# Minibinder mutations at an interface with a Lysinibacillus AsnC family regulator

This site on an AsnC family transcriptional regulator from Lysinibacillus poses a mixed chemical problem. Exposed phenylalanines and aliphatic side chains lie beside acidic residues, so a binder has to cover nonpolar surface without leaving nearby carboxylates buried and unpaired. The starting design is a 70-residue minibinder that meets the site with two helices.

Target sequence: MDFINEMILKELKEDSRISMSELGRRVHLSAPAVRERIRQLEEQNVIKRYTLDINKKALGYPIDAIVEATIKNNRYADFKEHLKVYTNIDFCYRISGESCFLLKGHFQSFPDVEQFIDALQPYAHTKTNFIFSDICEDV

Starting binder: PSAAERARIRHRIRRMRRFLRQVRSDYRELLAEVEANGSDESLAREAANFELVIRLMEEYLAELERELAQ

Modelled complex:
């Protein structure tokens, strides 16, 4: 990874809608040269995809929760299959230690949170904590 | 409500009470930090999020308690 590509990635992380002309000025390349470097980063899967950071509270999801799931009776595959029914899961990582999965979800209400927790009971013991800020994000 | 429904409601009330107790404790810790070190916009947003979540928990808990009383 050369220094120019590192600078391009840094600028895109700050503003993925930056124009190729402005990005070129910042990295001392023409717009076509920047476009070609970006194309190569995409082809190499260094840039995996473009997505959005959405304010879920503004869409009526005021509740963010972290759920640790300790799988019962070796039901890992069943648990993973069950999670596919949800559209409100932001991530779910398999983690080391006693807990097998760490997930984050966003919810409209506490009845929804309790329904979610209860639906996991056949597969896992859960521990739930609520999120009140992301101290690493400047929004 | 059936005996099974009442047991489910009681379980949810206990769980929500545990959640509310912990969140109230965390909120008091935040307020103590603000008193000791001052506030900023980030801390104010965090406090507002605590207050909203506590209110939603209290409202839901009250609803569950009413359902159990029926």
């Amino acid at each position: 990874m050369d220094f120019i590509n590192e600078m391009i990635l840094k600028e895109l992380k700050e503003d993925s809608r930056i124009s190729m002309s402005e990005l070129g000025r910042r990295v001392h390349l023409s717009a076509p040269a920047v476009r070609e470097r970006i194309r190569q980063l995409e082809e190499q899967n260094v840039i995996k995809r473009y997505t959005l950071d959405i304010n879920k509270k503004a869409l009526g999801y005021p509740i963010d929760a972290i759920v640790e799931a300790t799988i019962k009776n070796n039901r890992y595959a069943d648990f993973k299959e069950h999670l596919k029914v949800y559209t409100n899961i932001d991530f779910c990582y398999r983690i080391s230690g006693e807990s097998c999965f760490l997930l984050k979800g966003h919810f409209q209400s506490f009845p929804d949170v309790e329904q979610f927790i209860d639906a996991l009971q056949p597969y896992a013991h859960t521990k739930t904590n609520f999120i009140f800020s992301d101290i690493c994000e400047d929004v | 409500p059936s005996a099974a429904e009442r047991a489910r409601i009681r379980h949810r009330i206990r769980r929500m009470r545990r959640f509310l107790r912990q969140v109230r404790s965390d909120y008091r810790e935040l307020l103590a930090e603000v008193e000791a070190n001052g506030s900023d916009e980030s801390l104010a947003r965090e406090a507002a999020n605590f207050e909203l979540v506590i209110r939603l928990m209290e409202e839901y808990l009250a609803e569950l308690e009413r359902e159990l009383a029926q």

All structures and effects on binding here are a prediction model's presumably reasonable guesses, and none has been measured. Each trial mutates the parent, meaning the best design so far, and its mutations carry forward only if they improve on it. Target residues are labelled as such, and all others belong to the binder.

## The acidic helix and the aromatic patch

In trial 1, R12N with V53F is predicted to be very harmful to binding. N12, on helix 1, still touches target E114 but loses the salt bridge to target D118. On helix 2, F53 keeps valine's contacts with target F110 and F132 and adds target P62, I63 and F130, while R15, E46 and L56 each lose some packing. The ring may wedge the interface open, though the lost charge could also be responsible.

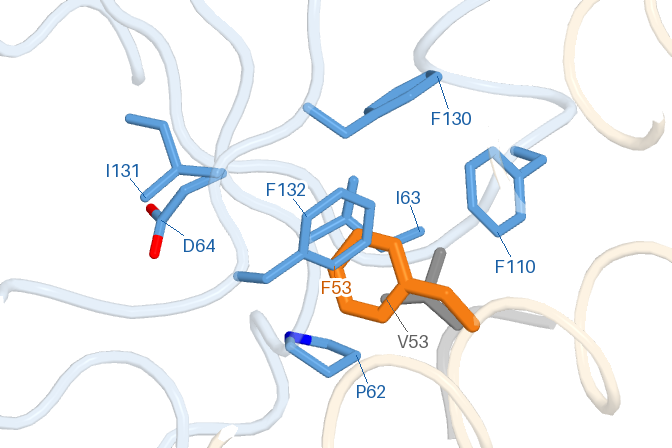
V53F, with the old side chain in gray, the new one in orange, and target residues including P62, I63, F110, F130 and F132 in blue. Each close-up shows one of several predicted models, with close polar atoms joined by dashes; only those that persist from model to model count as bonds in the text.

The short version for trial 2, V23Y with F50L and Y60N: binding is expected to worsen. Position 23 trades target F132 for packing and a backbone hydrogen bond with target F130, while L50 stays on target F132. N60 keeps the hydrogen bond to target E114 but no longer packs against it. Giving up two rings on helix 2 may cost more than Y23 returns.

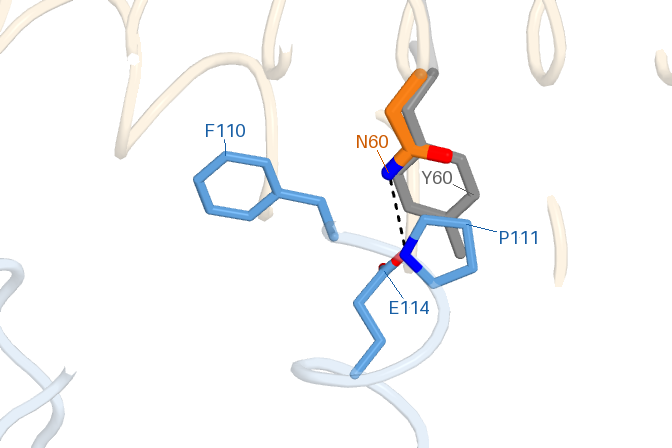
Y60N beside target F110, P111 and E114.

In trial 3, M16V with E46F strongly disfavors complex formation in the model. In the parent, M16 lies against target F110 and E114, and E46 touches target F132 and hydrogen-bonds to target S133. The mutant cannot be placed reliably, so lost reach at 16 and lost polarity at 46 are only possible causes.

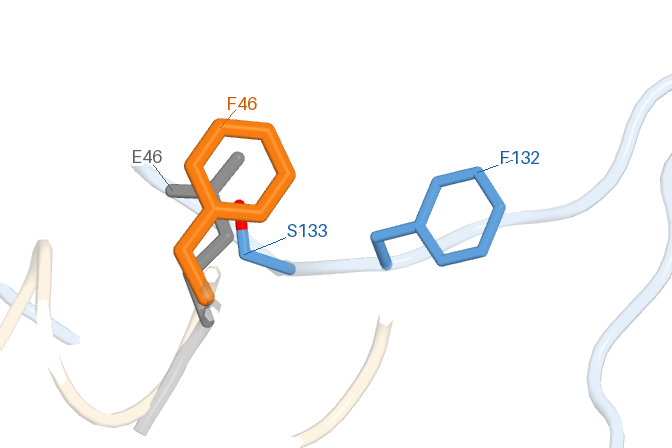
E46F beside target F132 and S133.

Trial 4, F19W with Y60H, is predicted to benefit binding. W19 retains target I117, T128 and F130 and extends to target F110 and V113, suggesting that the larger indole fills this nonpolar hollow better. H60 gives up packing on target E114 but preserves the hydrogen bond to it, along with contact with target F110 and P111. R12 switches its salt bridge from target D118 to E114. Both mutations enter the parent, their separate contributions unknown.

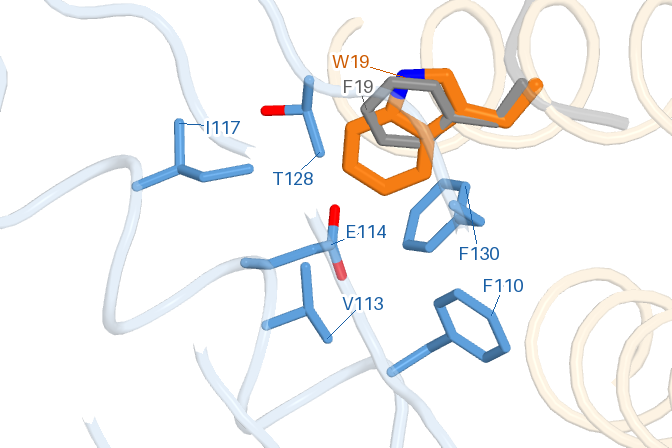
F19W among target F110, V113, I117, T128 and F130.

## The inner face of helix 1 and its neighbors

For trial 5, M16L with V23M, the forecast is worse binding. L16 loses methionine's contact with target F110 and only grazes target E114, and W19 also comes off target F110. M23 still meets target F132, but E46 and N49 stop packing there. Both replacements are hydrophobic, so shape is the likelier problem.

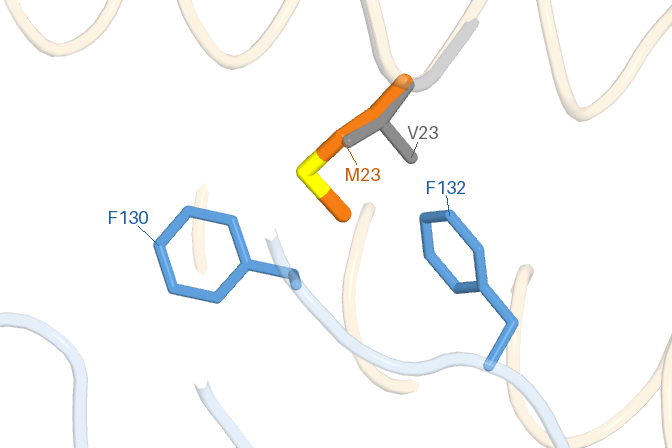
V23M beside target F130 and F132.

In trial 6, V23W with H60R is expected to disfavor the complex strongly. W23 reaches target F130 as well as F132, and R60 replaces the hydrogen bond to target E114 with a salt bridge. Meanwhile R15 loses its hold on that glutamate. The arginines may compete for one carboxylate, and tryptophan may be too bulky at 23.

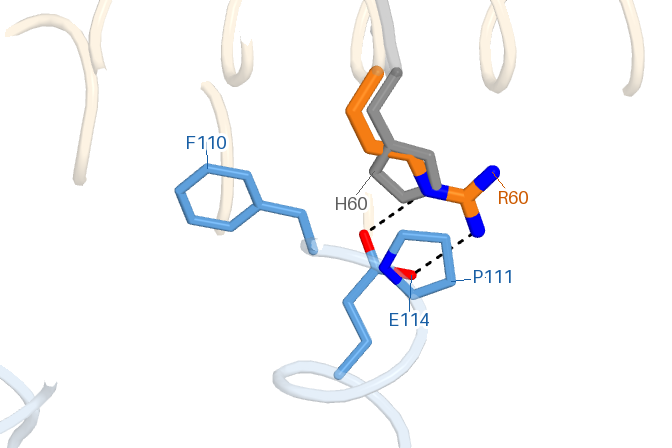
H60R beside target F110, P111 and E114.

Trial 7, R12H with M16H, harms modelled binding. H12 hydrogen-bonds to target D118 but lacks arginine's salt bridge to target E114. H16 stays against target F110 and gains a hydrogen bond to target E114, while W19 loses target I117. Mostly neutral histidines may be poor substitutes for a full positive charge beside these acids.

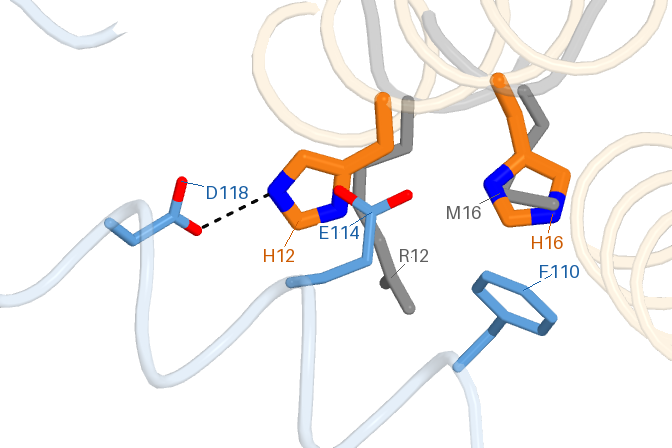
R12H and M16H beside target F110, E114 and D118.

The short version for trial 8, W19L with A47K and I54L: weaker predicted binding. Of the broad surface that tryptophan covers, L19 reaches only target F130, and M57 loses its own contact with that ring. Positions 47 and 54, on helix 2, have no consistent target contact before or after. An underfilled hollow at 19 is the simplest reading, although effects on the binder's fold remain possible.

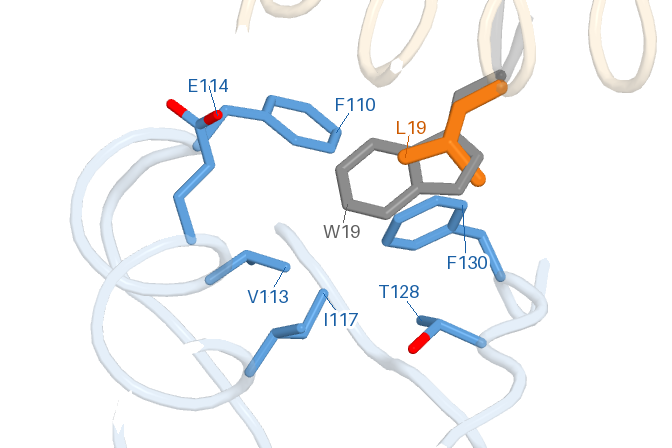
W19L among target F110, V113, I117, T128 and F130.

## The arginine edge and the far end of helix 2

In trial 9, R12Y with L56V is computed to work strongly against complex formation. The parent's R12 pairs with target E114, and its L56 rests on target P62, I63 and F110. No dependable bound arrangement emerges for the mutant. Tyrosine lacks the charge and valine is shorter, so both patches may weaken together.

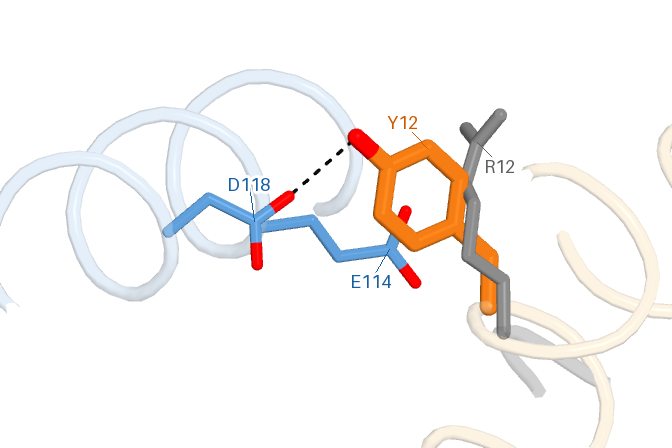
R12Y beside target E114 and D118.

Trial 10, combining R15H, E46I and H60Q, is very harmful to predicted binding. In the parent, R15 forms salt bridges with target E114 and D118, E46 hydrogen-bonds to target S133, and H60 to target E114. The mutant's placement is too uncertain to read contacts from. Glutamine could still donate a hydrogen bond, but histidine gives up most of the charge at 15 and isoleucine has no polar group.

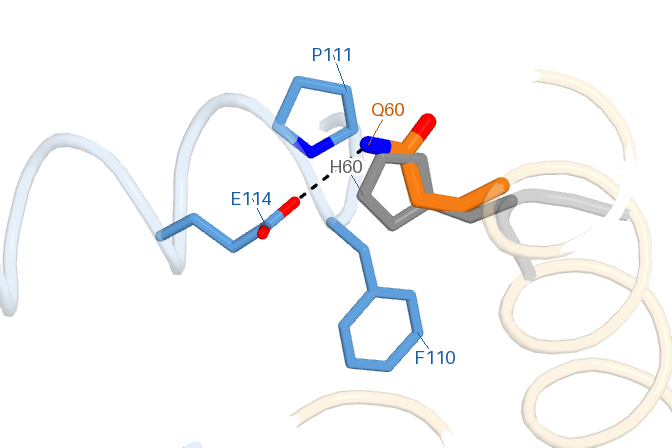
H60Q beside target F110, P111 and E114.

For trial 11, R15P with M57L, the expectation is much worse binding. P15 loses the salt bridges and makes no lasting target contact, while L57 keeps target F110 but loses target F130. M16 also leaves target F110, and W19 leaves target I117. Proline lacks a backbone NH and may distort helix 1, which would account for its neighbors' losses.

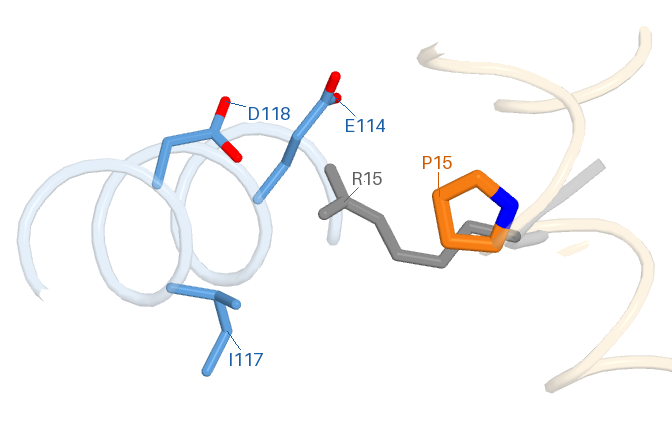
R15P beside target E114, I117 and D118.

In trial 12, R15H with L56M is predicted to disfavor the complex. H15 disengages from target E114 and D118, whereas M56 meets target P62, I63 and F110 just as leucine does. R12 picks up a salt bridge to target D118, but W19 slips off target F110. The contacts point toward the missing arginine as the main cost, without isolating it.

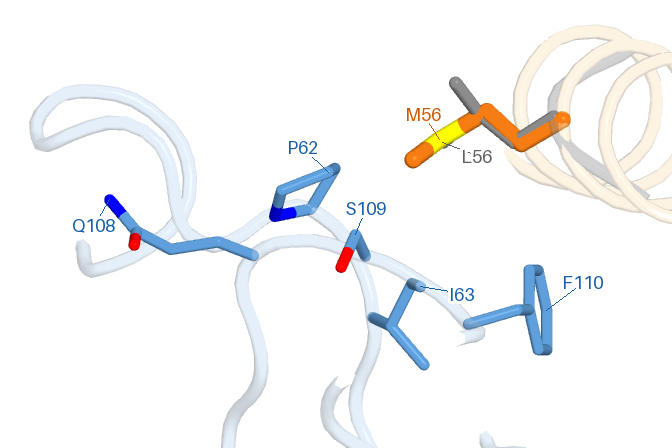
L56M beside target P62, I63 and F110.

## The rim and the surface around target F132

Trial 13, S42N with L52M, is essentially inconsequential for computed binding. N42 drops serine's faint contact with target D138, and M52 takes over leucine's contact with target P62. These peripheral helix 2 positions seem tolerant, and the parent stays as it is.

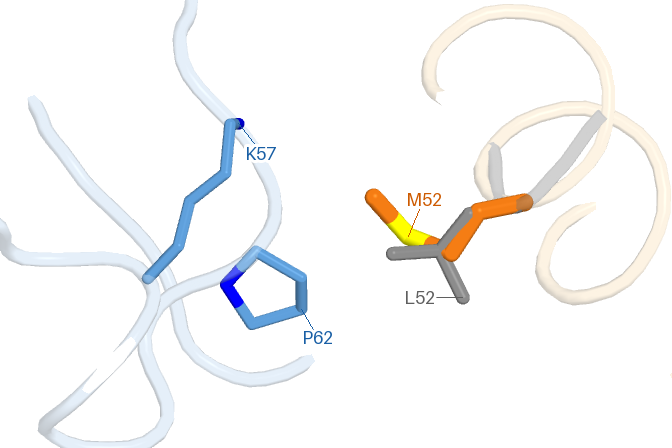
L52M beside target K57 and P62.

The short version for trial 14, R8H with V23L and R45K: poorer binding in the model. H8 brushes target D118, which R8 does not engage, but K45 loses arginine's salt bridge to target D138, perhaps through shorter reach. L23 stays on target F132 while E46 and N49 lose their packing there. The same happens with M23, suggesting that larger residues at 23 crowd this area.

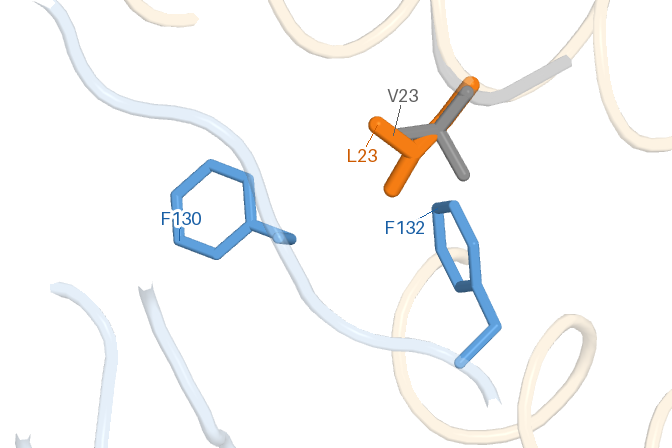
V23L beside target F130 and F132.

In trial 15, S42A with L43K is predicted to favor complex formation. Serine's slight touch on target D138 disappears, and position 43 stays clear of the target, so the contacts do not explain the gain. Alanine's helix preference or a more soluble surface at 43 might contribute. Both mutations join the parent.

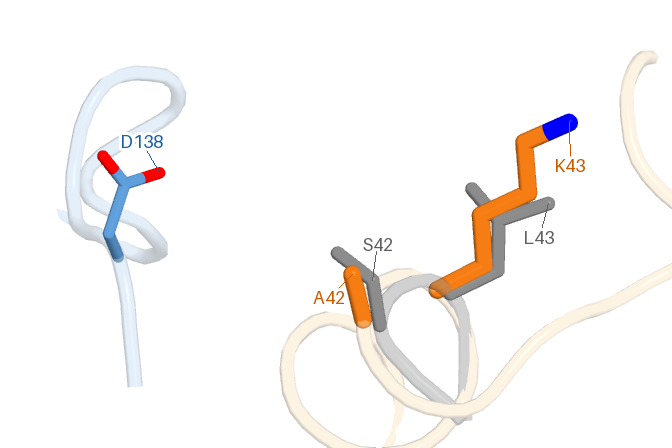
S42A and L43K with target D138.

Trial 16, V23T with F50I, makes little difference to expected binding. Both new side chains lie against target F132, like the old ones. D26 gains contact with that ring as V53 loses it, and L52 leaves target P62. Threonine's resemblance to valine in size and branching may explain the tolerance at 23. Neither mutation is kept.

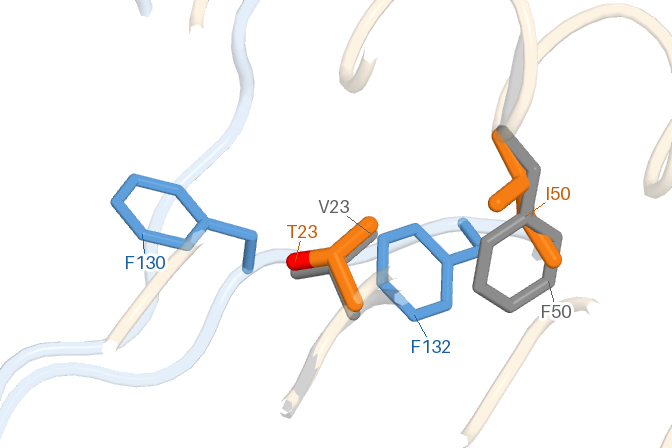
V23T and F50I beside target F130 and F132.

For trial 17, D26T with F50I, the prediction is no real change in binding. T26 reaches target F132, which the parent's aspartate does not steadily touch, and I50 maintains phenylalanine's contact with the same ring. The added contact brings no evident net gain, and the parent stands.

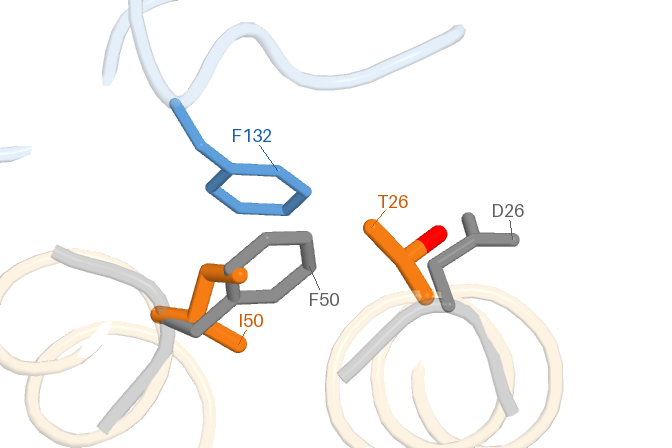
F50I and D26T beside target F132.

In trial 18, R8N with F50I and V53I favors complex formation in the model. Position 8 remains away from the target, and I50 stays on target F132. I53 keeps target F110 but leaves target F132, which D26 now touches, while L52 loses target P62. Since F50I also appears in two neutral trials, V53I or R8N may supply the gain, perhaps through a snugger fit at 53, but neither is tested alone. All three mutations are kept.

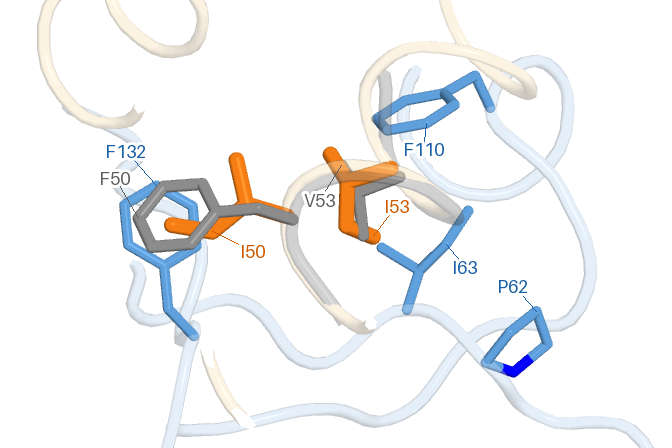
V53I and F50I beside target P62, I63, F110 and F132.

## The whole interface

The best design comes from trial 18 and carries R8N, F19W, S42A, L43K, F50I, V53I and Y60H. It is predicted to bind far better than the start, with a confidently modelled interface.

Final binder: PSAAERANIRHRIRRMRRWLRQVRSDYRELLAEVEANGSDEAKAREAANIELIIRLMEEHLAELERELAQ

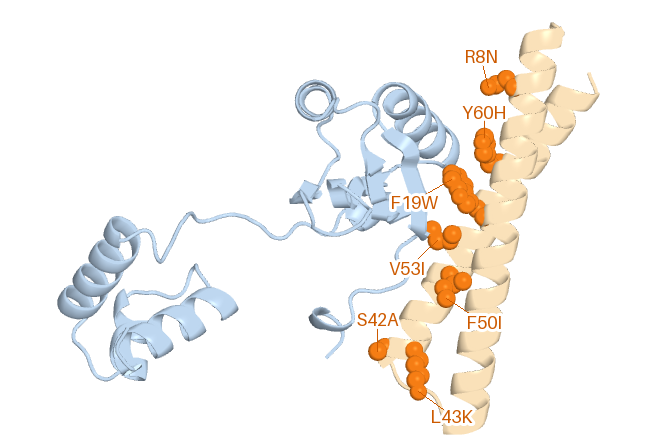
The final complex, with the target in pale blue, the binder in pale orange, and side chains that differ from the start as orange spheres.

Because mutations always come in groups, preferences at single positions are inferences. The predictions favor a closely fitted nonpolar core. Tryptophan at 19 spans target F110, V113, I117, T128 and F130, while M16, I53, L56 and M57 surround target F110. Against target F132, they favor a small branched residue at 23 and accept isoleucine or phenylalanine at 50.

Around that core, they favor polar partners: arginines at 12 and 15 for the acidic patch of target E114 and D118, histidine at 60 for target E114, and R45 for target D138. E46 hydrogen-bonds to target S133, and N49 to the backbone of target F132.

The predictions argue against replacing those arginines or methionines, shrinking 19, enlarging 23, making 46 hydrophobic, or placing phenylalanine at 53 or proline within helix 1. They tend to favor side chains that add coverage while leaving their neighbors' packing and charge pairing largely intact.